# Tuning a minibinder against a Cytophagales peroxiredoxin

The target is a peroxiredoxin from Cytophagales: MRLKTGQSAPLFSLTDIYDREIDLSSYKNKNKKILISFFRNVACPFCNFRVHQLTKKNEKWKDKLEMIFFLESKKDVILRSIFHQEVSPIPIISDENKVMYQKYGIEKSAFKMFGTFISSKNRTTFNTAKKMGLDIDSGEKPVLTIPADFLLDENLNIIEAYYGSNTADNLPFERIEEAIFGKK

The starting minibinder: ESEKDKRMRRELKRIYEQHFGNNPEFADDDEDILESPAMKEFLKALIEAFPDDPGYVEFAKMMMKYQDQ

All structures and outcomes here are computed predictions rather than measurements, so real binding may differ.

1. What do the binder mutations Asp5Glu and Glu35Asp do? Asp5, in helix 1, rests on target Ile118, while Glu35, in helix 2, forms a salt bridge with target Lys141. Result: the design ranks better and becomes the current lead. Glu5 keeps target Ile118, adds Ser119 and hydrogen-bonds to Ser120, while Asp35 has no steady partner. Glutamate's extra reach may explain the gain, though neither mutation is tested alone.

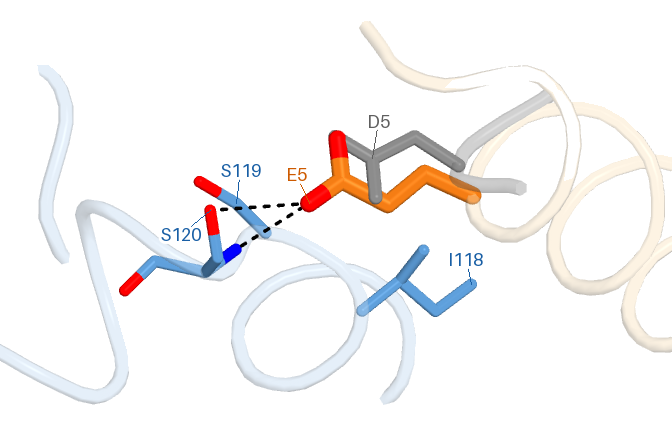
Asp5Glu beside target Ile118, Ser119 and Ser120, with the old side chain gray, the new one orange and target residues blue. The close-ups each come from a single predicted structure, whose polar contacts are dashed; the discussion ignores those that don't recur across predictions.

2. How do Met8Tyr and Leu34Glu fare? Met8, in helix 1, touches target Ile118, and Leu34, in helix 2, touches target Leu144. Result: the pair scores below the current lead. Both contacts persist and Glu34 pairs with target Lys108, but the binder's loop residue Asp29 loses its hold on target Lys108 through Ala110. The new acid may compete for that lysine.

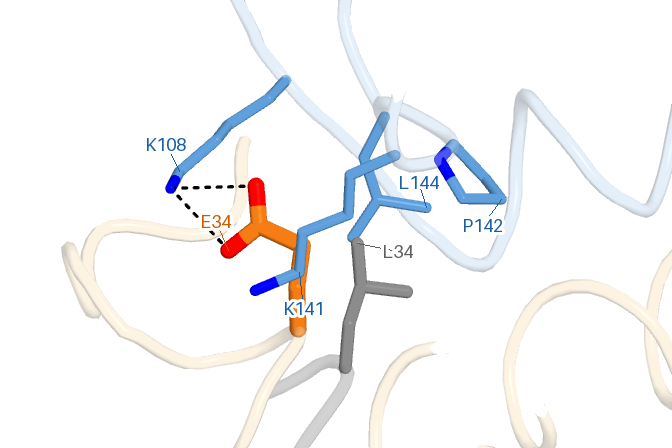
Leu34Glu with target Lys108, Lys141, Pro142 and Leu144.

3. What if two leucines turn polar, with Leu12Asn and Leu34Ser? Leu12, in helix 1, lies against target Phe111, Phe114 and Ile118, and Leu34 against target Leu144. Result: this ranks far worse. Asn12 retains only target Ile118, and Ser34 just grazes target Pro142. Small polar side chains probably cover these greasy surfaces poorly.

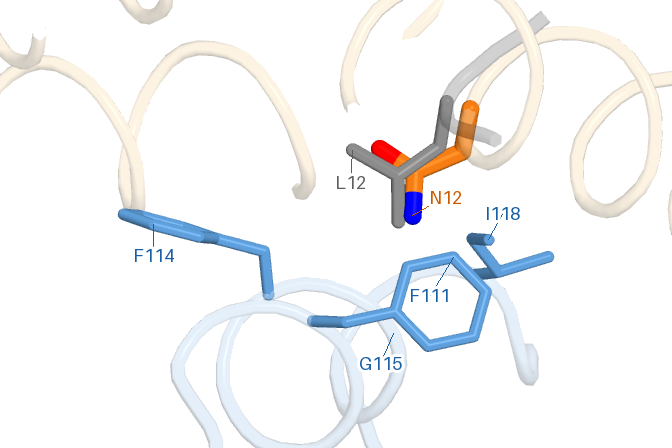
Leu12Asn with target Phe111, Phe114, Gly115 and Ile118.

4. What comes of Tyr16His with Leu34Ala? Tyr16, in helix 1, leans on target Phe111, and Leu34 on target Leu144. Result: the variant scores far below the current lead. The binder shifts, with His16 on target Ala110 and Phe111 and Ala34 on target Pro142. The smaller side chains may no longer brace the original pose.

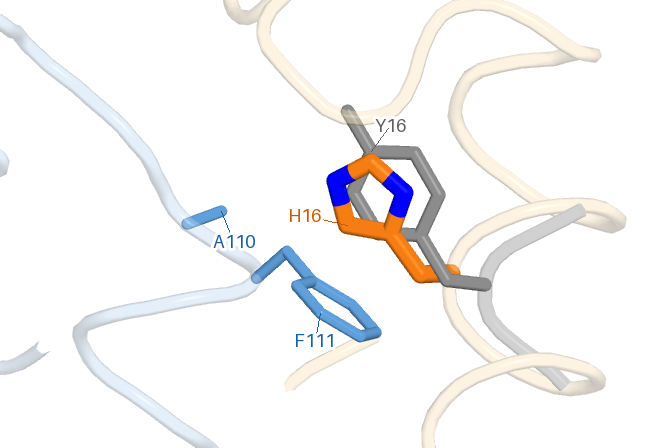
Tyr16His beside target Ala110 and Phe111.

5. How do aromatic rings compare with methionines, in Met8Tyr and Met63Phe? Met8 contacts target Ile118, while Met63, in helix 4, spans target Phe114 and Pro142. Result: the aromatic version ranks worse. Tyr8 stays on target Ile118, and Phe63 keeps target Phe114 but trades Pro142 for Met113. A flexible chain may fit one or both sites better.

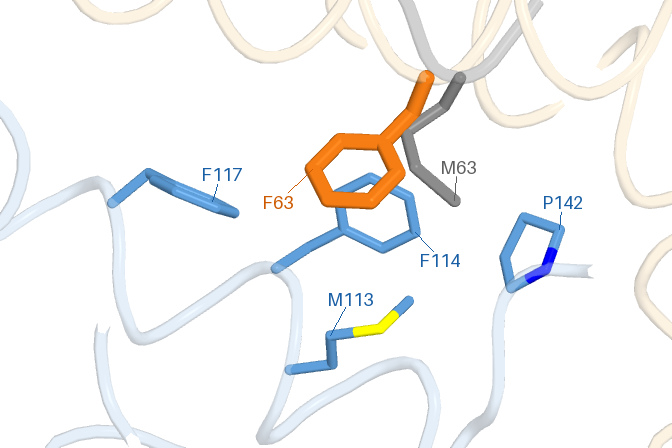
Met63Phe with target Met113, Phe114, Phe117 and Pro142.

6. What happens with Arg9Phe and Asp53His? Arg9, in helix 1, brushes target Gly115 and Ile118, and loop residue Asp53 forms a salt bridge with target Arg123. Result: the ranking is about the same, and the current lead stays. Phe9 settles onto target Gly115 and Ile118, while His53 loses the bridge. Gain and loss may cancel.

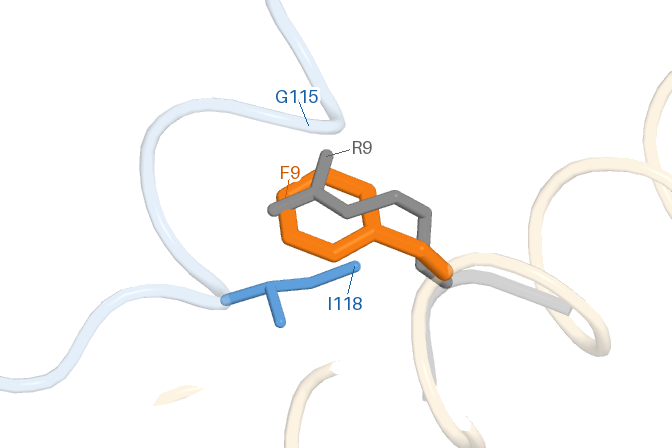
Arg9Phe beside target Gly115 and Ile118.

7. Where do Asp29Glu and Glu31Lys take the design? Asp29 hydrogen-bonds to the target backbone at Lys108 and Ala110. Glu31, in helix 2, pairs with target Lys98 and touches Lys108 and Leu144, although target Glu72 is close. Result: it falls far below the current lead. Glu29 only skims target Lys108, and Lys31 has no lasting contact. The target's lysines plausibly repel the new positive charge.

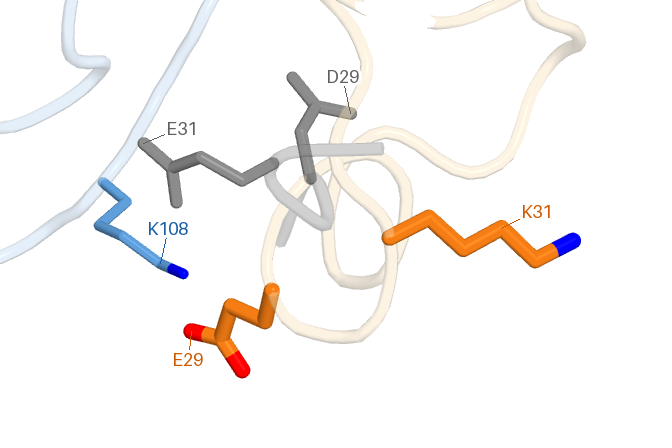
Glu31Lys and Asp29Glu near target Lys108, with the old binder overlaid on the new pose.

8. What about Met39Arg and Leu43Ile in helix 3? Both original residues press against target Phe114. Result: the design ranks worse. Neither replacement keeps a steady target contact, suggesting that added charge, altered branching or both loosen the nonpolar pocket around that ring.

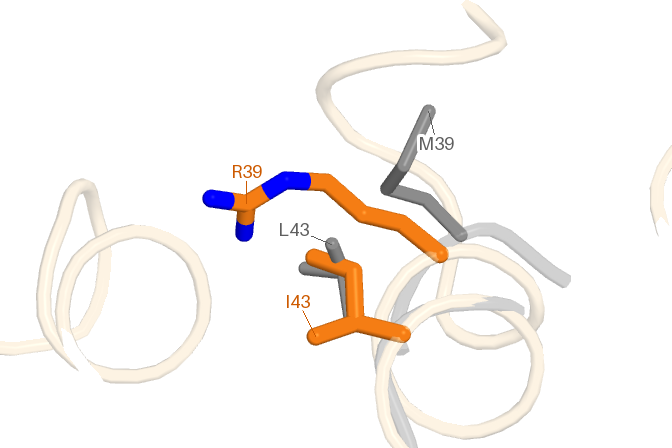
Met39Arg and Leu43Ile, with the old binder overlaid on the new pose and no target residue near enough to draw.

9. How do Asp30Gln and Phe42Met play out? Loop residue Asp30 grazes target Leu144, and Phe42, in helix 3, meets target Phe114. Result: they score far below the current lead. Gln30 has no steady partner, Met42 still reaches target Phe114, and the binder's loop contacts rearrange. Lost ring-to-ring packing could matter, but the contacts do not clearly explain so large a drop.

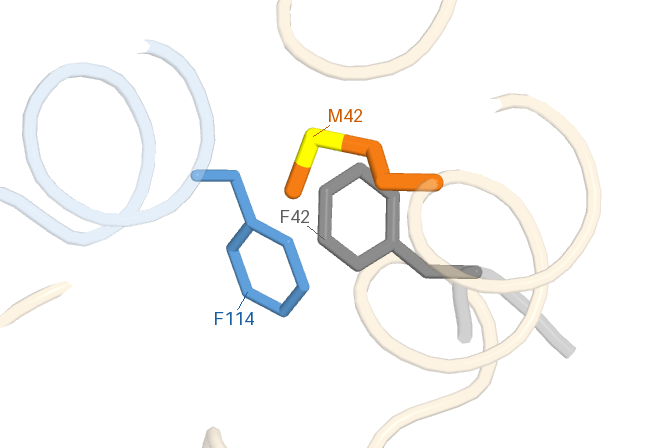
Phe42Met beside target Phe114, with the old binder overlaid on the new pose.

10. Does moving a negative charge along helix 1, through Glu5Gln and Met8Asp, change anything? Both old residues touch target Ile118, and Glu5 also engages target Ser119 and Ser120. Result: the variant ranks about level with the current lead and is not kept. Both replacements touch only target Ile118, while binder Pro54 and Glu58 gain target Phe126. The serine hydrogen bonds therefore seem dispensable or replaceable.

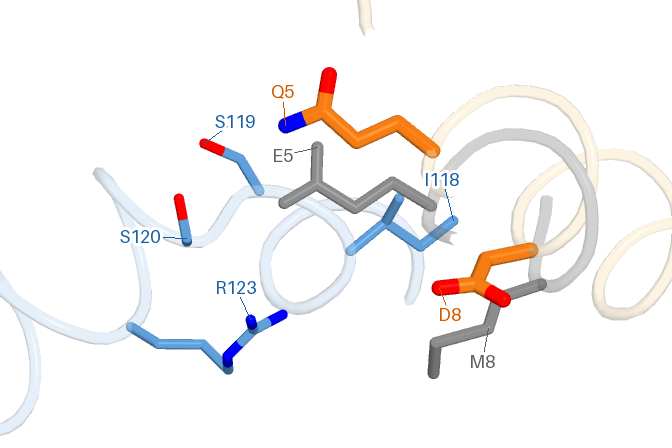
Glu5Gln and Met8Asp with target Ile118, Ser119, Ser120 and Arg123.

11. What do the positive charges of Glu5Lys and Leu12Arg bring? Glu5 contacts target Ile118 through Ser120, and Leu12 covers target Phe111, Phe114 and Ile118. Result: the ranking is far worse. No reliable pose emerges, so new contacts cannot be read. Burying arginine against a hydrophobic patch is a likely problem.

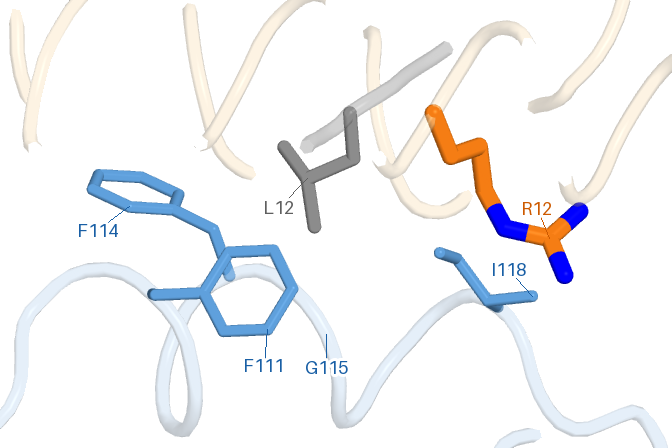
Leu12Arg with target Phe111, Phe114, Gly115 and Ile118, the variant overlaid on the earlier design's pose.

12. What follows from Leu12Pro and Leu43Phe? Leu12 sits on that same patch, sharing target Phe114 with binder Leu43. Result: this pair ranks far worse. Phe43 keeps target Phe114, but Pro12 hardly reaches target Ile118, and binder Glu5 loses contacts too. Proline, lacking a backbone amide hydrogen, probably distorts helix 1.

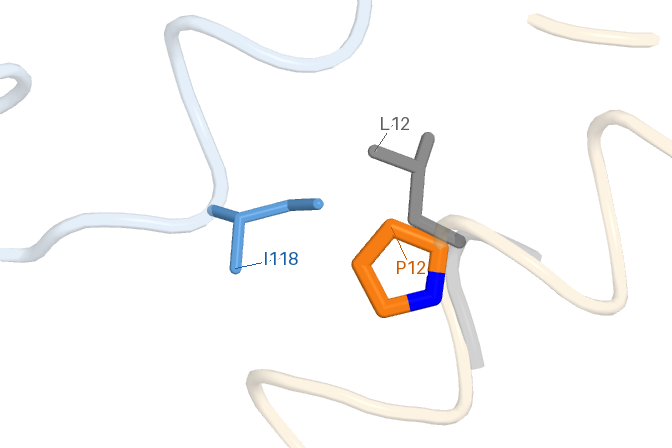
Leu12Pro near target Ile118, with the old binder overlaid on the new pose.

13. How do the loops respond to Asp28Pro and Asp53Glu? Asp28 lightly touches target Lys108, and Asp53 pairs with target Arg123. Result: the design scores below the current lead. Glu53 preserves the salt bridge, Pro28 brushes target Leu144, and binder Asp29 loses its backbone pairing with target Lys108. Proline may restrict the loop's shape.

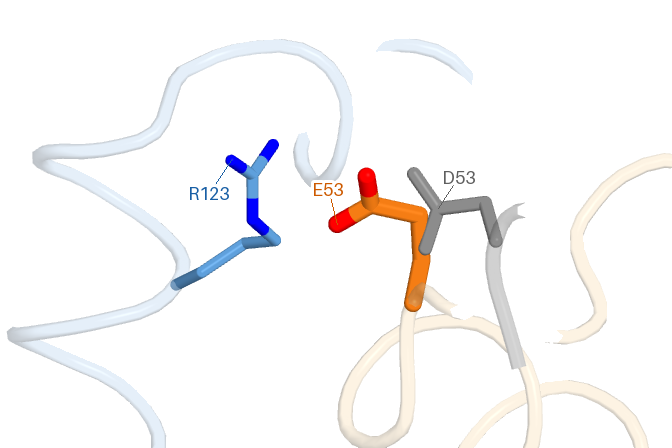
Asp53Glu beside target Arg123.

14. What is the effect of Ala27Leu with Glu31Asn? Loop residue Ala27 skims target Lys108, while Glu31 engages target Lys98, Lys108 and Leu144. Result: the combination ranks worse. Leu27 only grazes target Ala110, Asn31 holds no steady contact, and binder Asp29 loses its hydrogen bonds. As in trial 7, losing the acid at position 31 is a plausible cause.

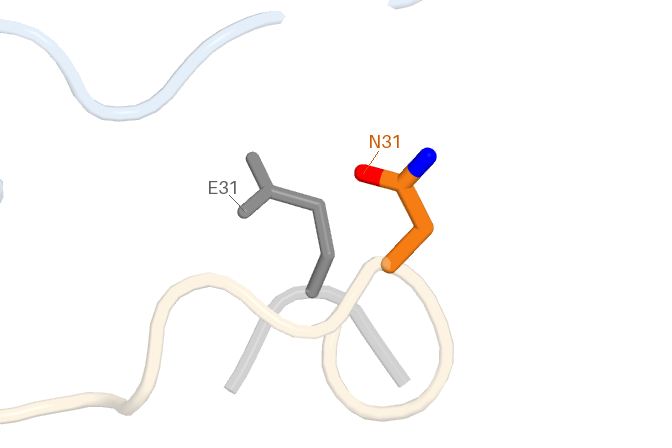
Glu31Asn, with the old binder overlaid on the new pose and no target residue near enough to draw.

15. What if Glu5Leu and Glu25Ala remove two acids? Glu5 contacts target Ile118 through Ser120, and loop residue Glu25 brushes target Phe111. Result: the variant lands far below the current lead. Leu5 keeps only target Ile118, Ala25 has no steady partner, and the loop contacts rearrange. Trial 10 loses the same serine contacts without penalty, so they alone cannot explain this drop.

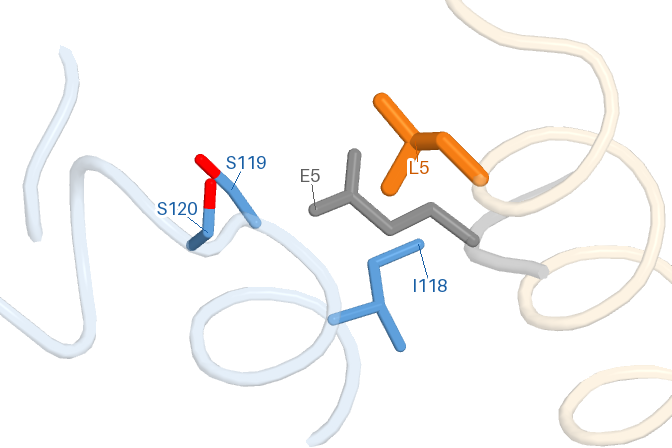
Glu5Leu with target Ile118, Ser119 and Ser120.

16. How does helix 4 take Gly55Ala and Tyr66Trp? Gly55 has no steady target contact, and Tyr66 rests on target Pro142. Result: the design scores above the current lead and replaces it. Ala55 meets target Phe117, Arg123 and Phe126, while Trp66 covers target Glu140 through Pro142. Binder Asp28 also takes over contacts from Asp29. Alanine may fill a gap and steady the helix, and tryptophan offers a broader face, but their contributions cannot be separated.

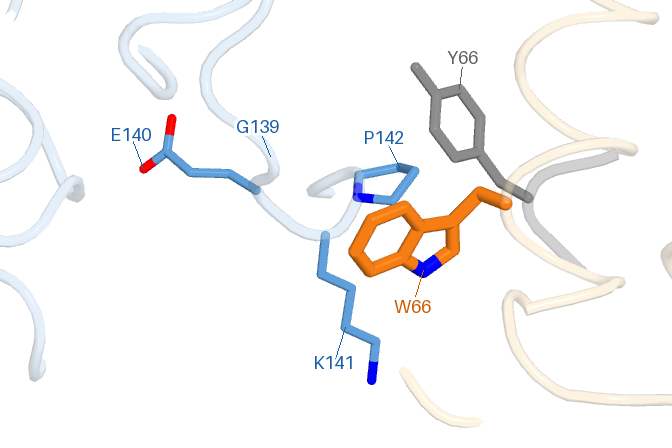
Tyr66Trp with target Gly139, Glu140, Lys141 and Pro142.

17. What do Ile33Phe and Met63Asn do to this new lead? Ile33, in helix 2, touches target Ala110, and Met63 spans target Phe114 and Pro142. Result: it ranks far worse with them. Phe33 finds no lasting contact, and Asn63 only skims target Met113, Phe114 and Pro142. Lost hydrophobic packing at either site could be responsible.

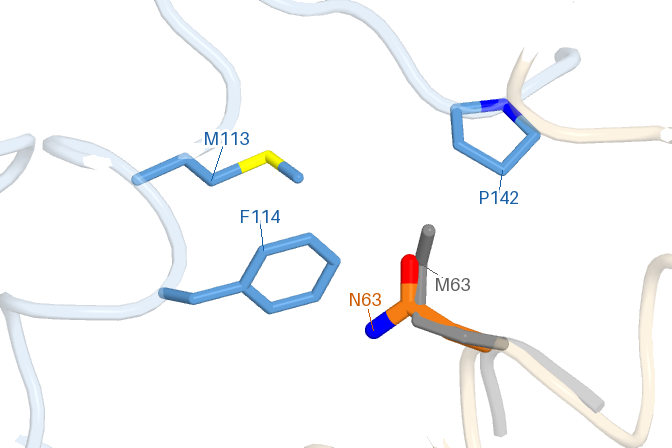
Met63Asn with target Met113, Phe114 and Pro142.

18. How do Leu12Met and Ala55Trp compare? Leu12 covers target Phe111, Phe114 and Ile118, and Ala55 meets target Phe117, Arg123 and Phe126. Result: the pair scores below the current lead. Met12 keeps the same partners, Trp55 exchanges target Phe117 for Asn127, and binder Leu46 leaves target Phe114. Tryptophan may be too bulky for the space alanine fills.

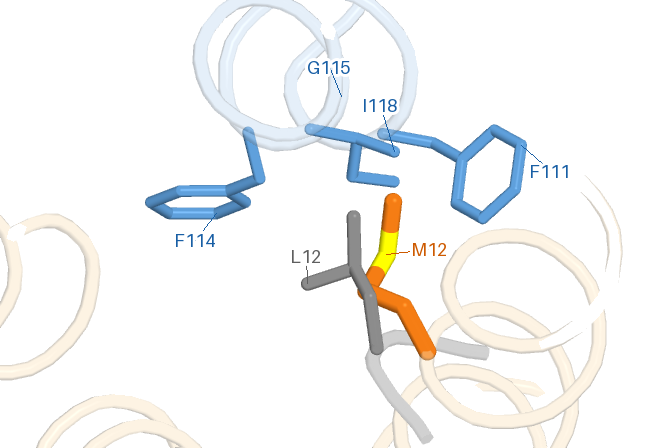
Leu12Met with target Phe111, Phe114, Gly115 and Ile118.

The best design comes from trial 16, carries Asp5Glu, Glu35Asp, Gly55Ala and Tyr66Trp, and ranks far better than the start: ESEKEKRMRRELKRIYEQHFGNNPEFADDDEDILDSPAMKEFLKALIEAFPDDPAYVEFAKMMMKWQDQ

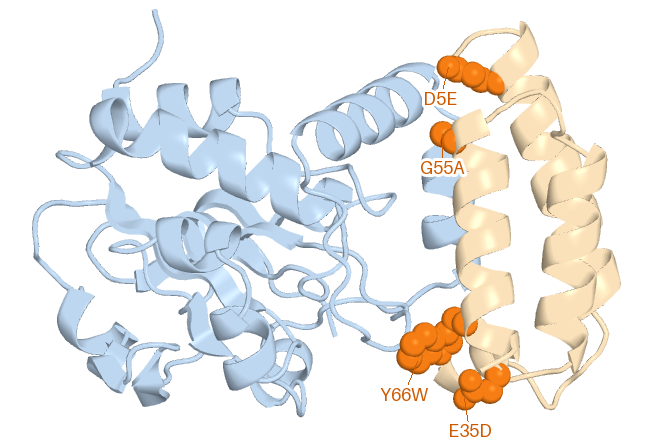
The final complex, with the target pale blue, the binder pale orange and side chains that differ from the start as orange spheres.

The predictions favor a binder that wraps target Phe114 in nonpolar side chains, here the binder's Leu12, Met39, Phe42, Leu43, Leu46, Phe59 and Met63. Around that core, they favor binder Tyr16 on target Phe111, Ile33 on target Ala110, and Leu34 on target Pro142 and Leu144. In helix 4, the preferred combination is a small alanine at 55, facing target Phe117 and Phe126, and a broad tryptophan at 66.

At the rim, the predictions favor acids facing the target's positive charges, particularly binder Glu31 near target Lys98 and Lys108. In the final model, binder Asp35, Asp53 and Glu58 also pair with target Lys141, Arg123 and Lys130, respectively. Binder position 5 seems to suit glutamate or glutamine, and Asp28 and Asp29 supply hydrogen bonds from the loop.

Because the mutations come in pairs, blame for any one is an inference. Still, the predictions argue against polar residues or proline at binder position 12, small or charged replacements for Leu34, losing the acid at 31, a bulky residue at 55, and disturbing the pocket around target Phe114.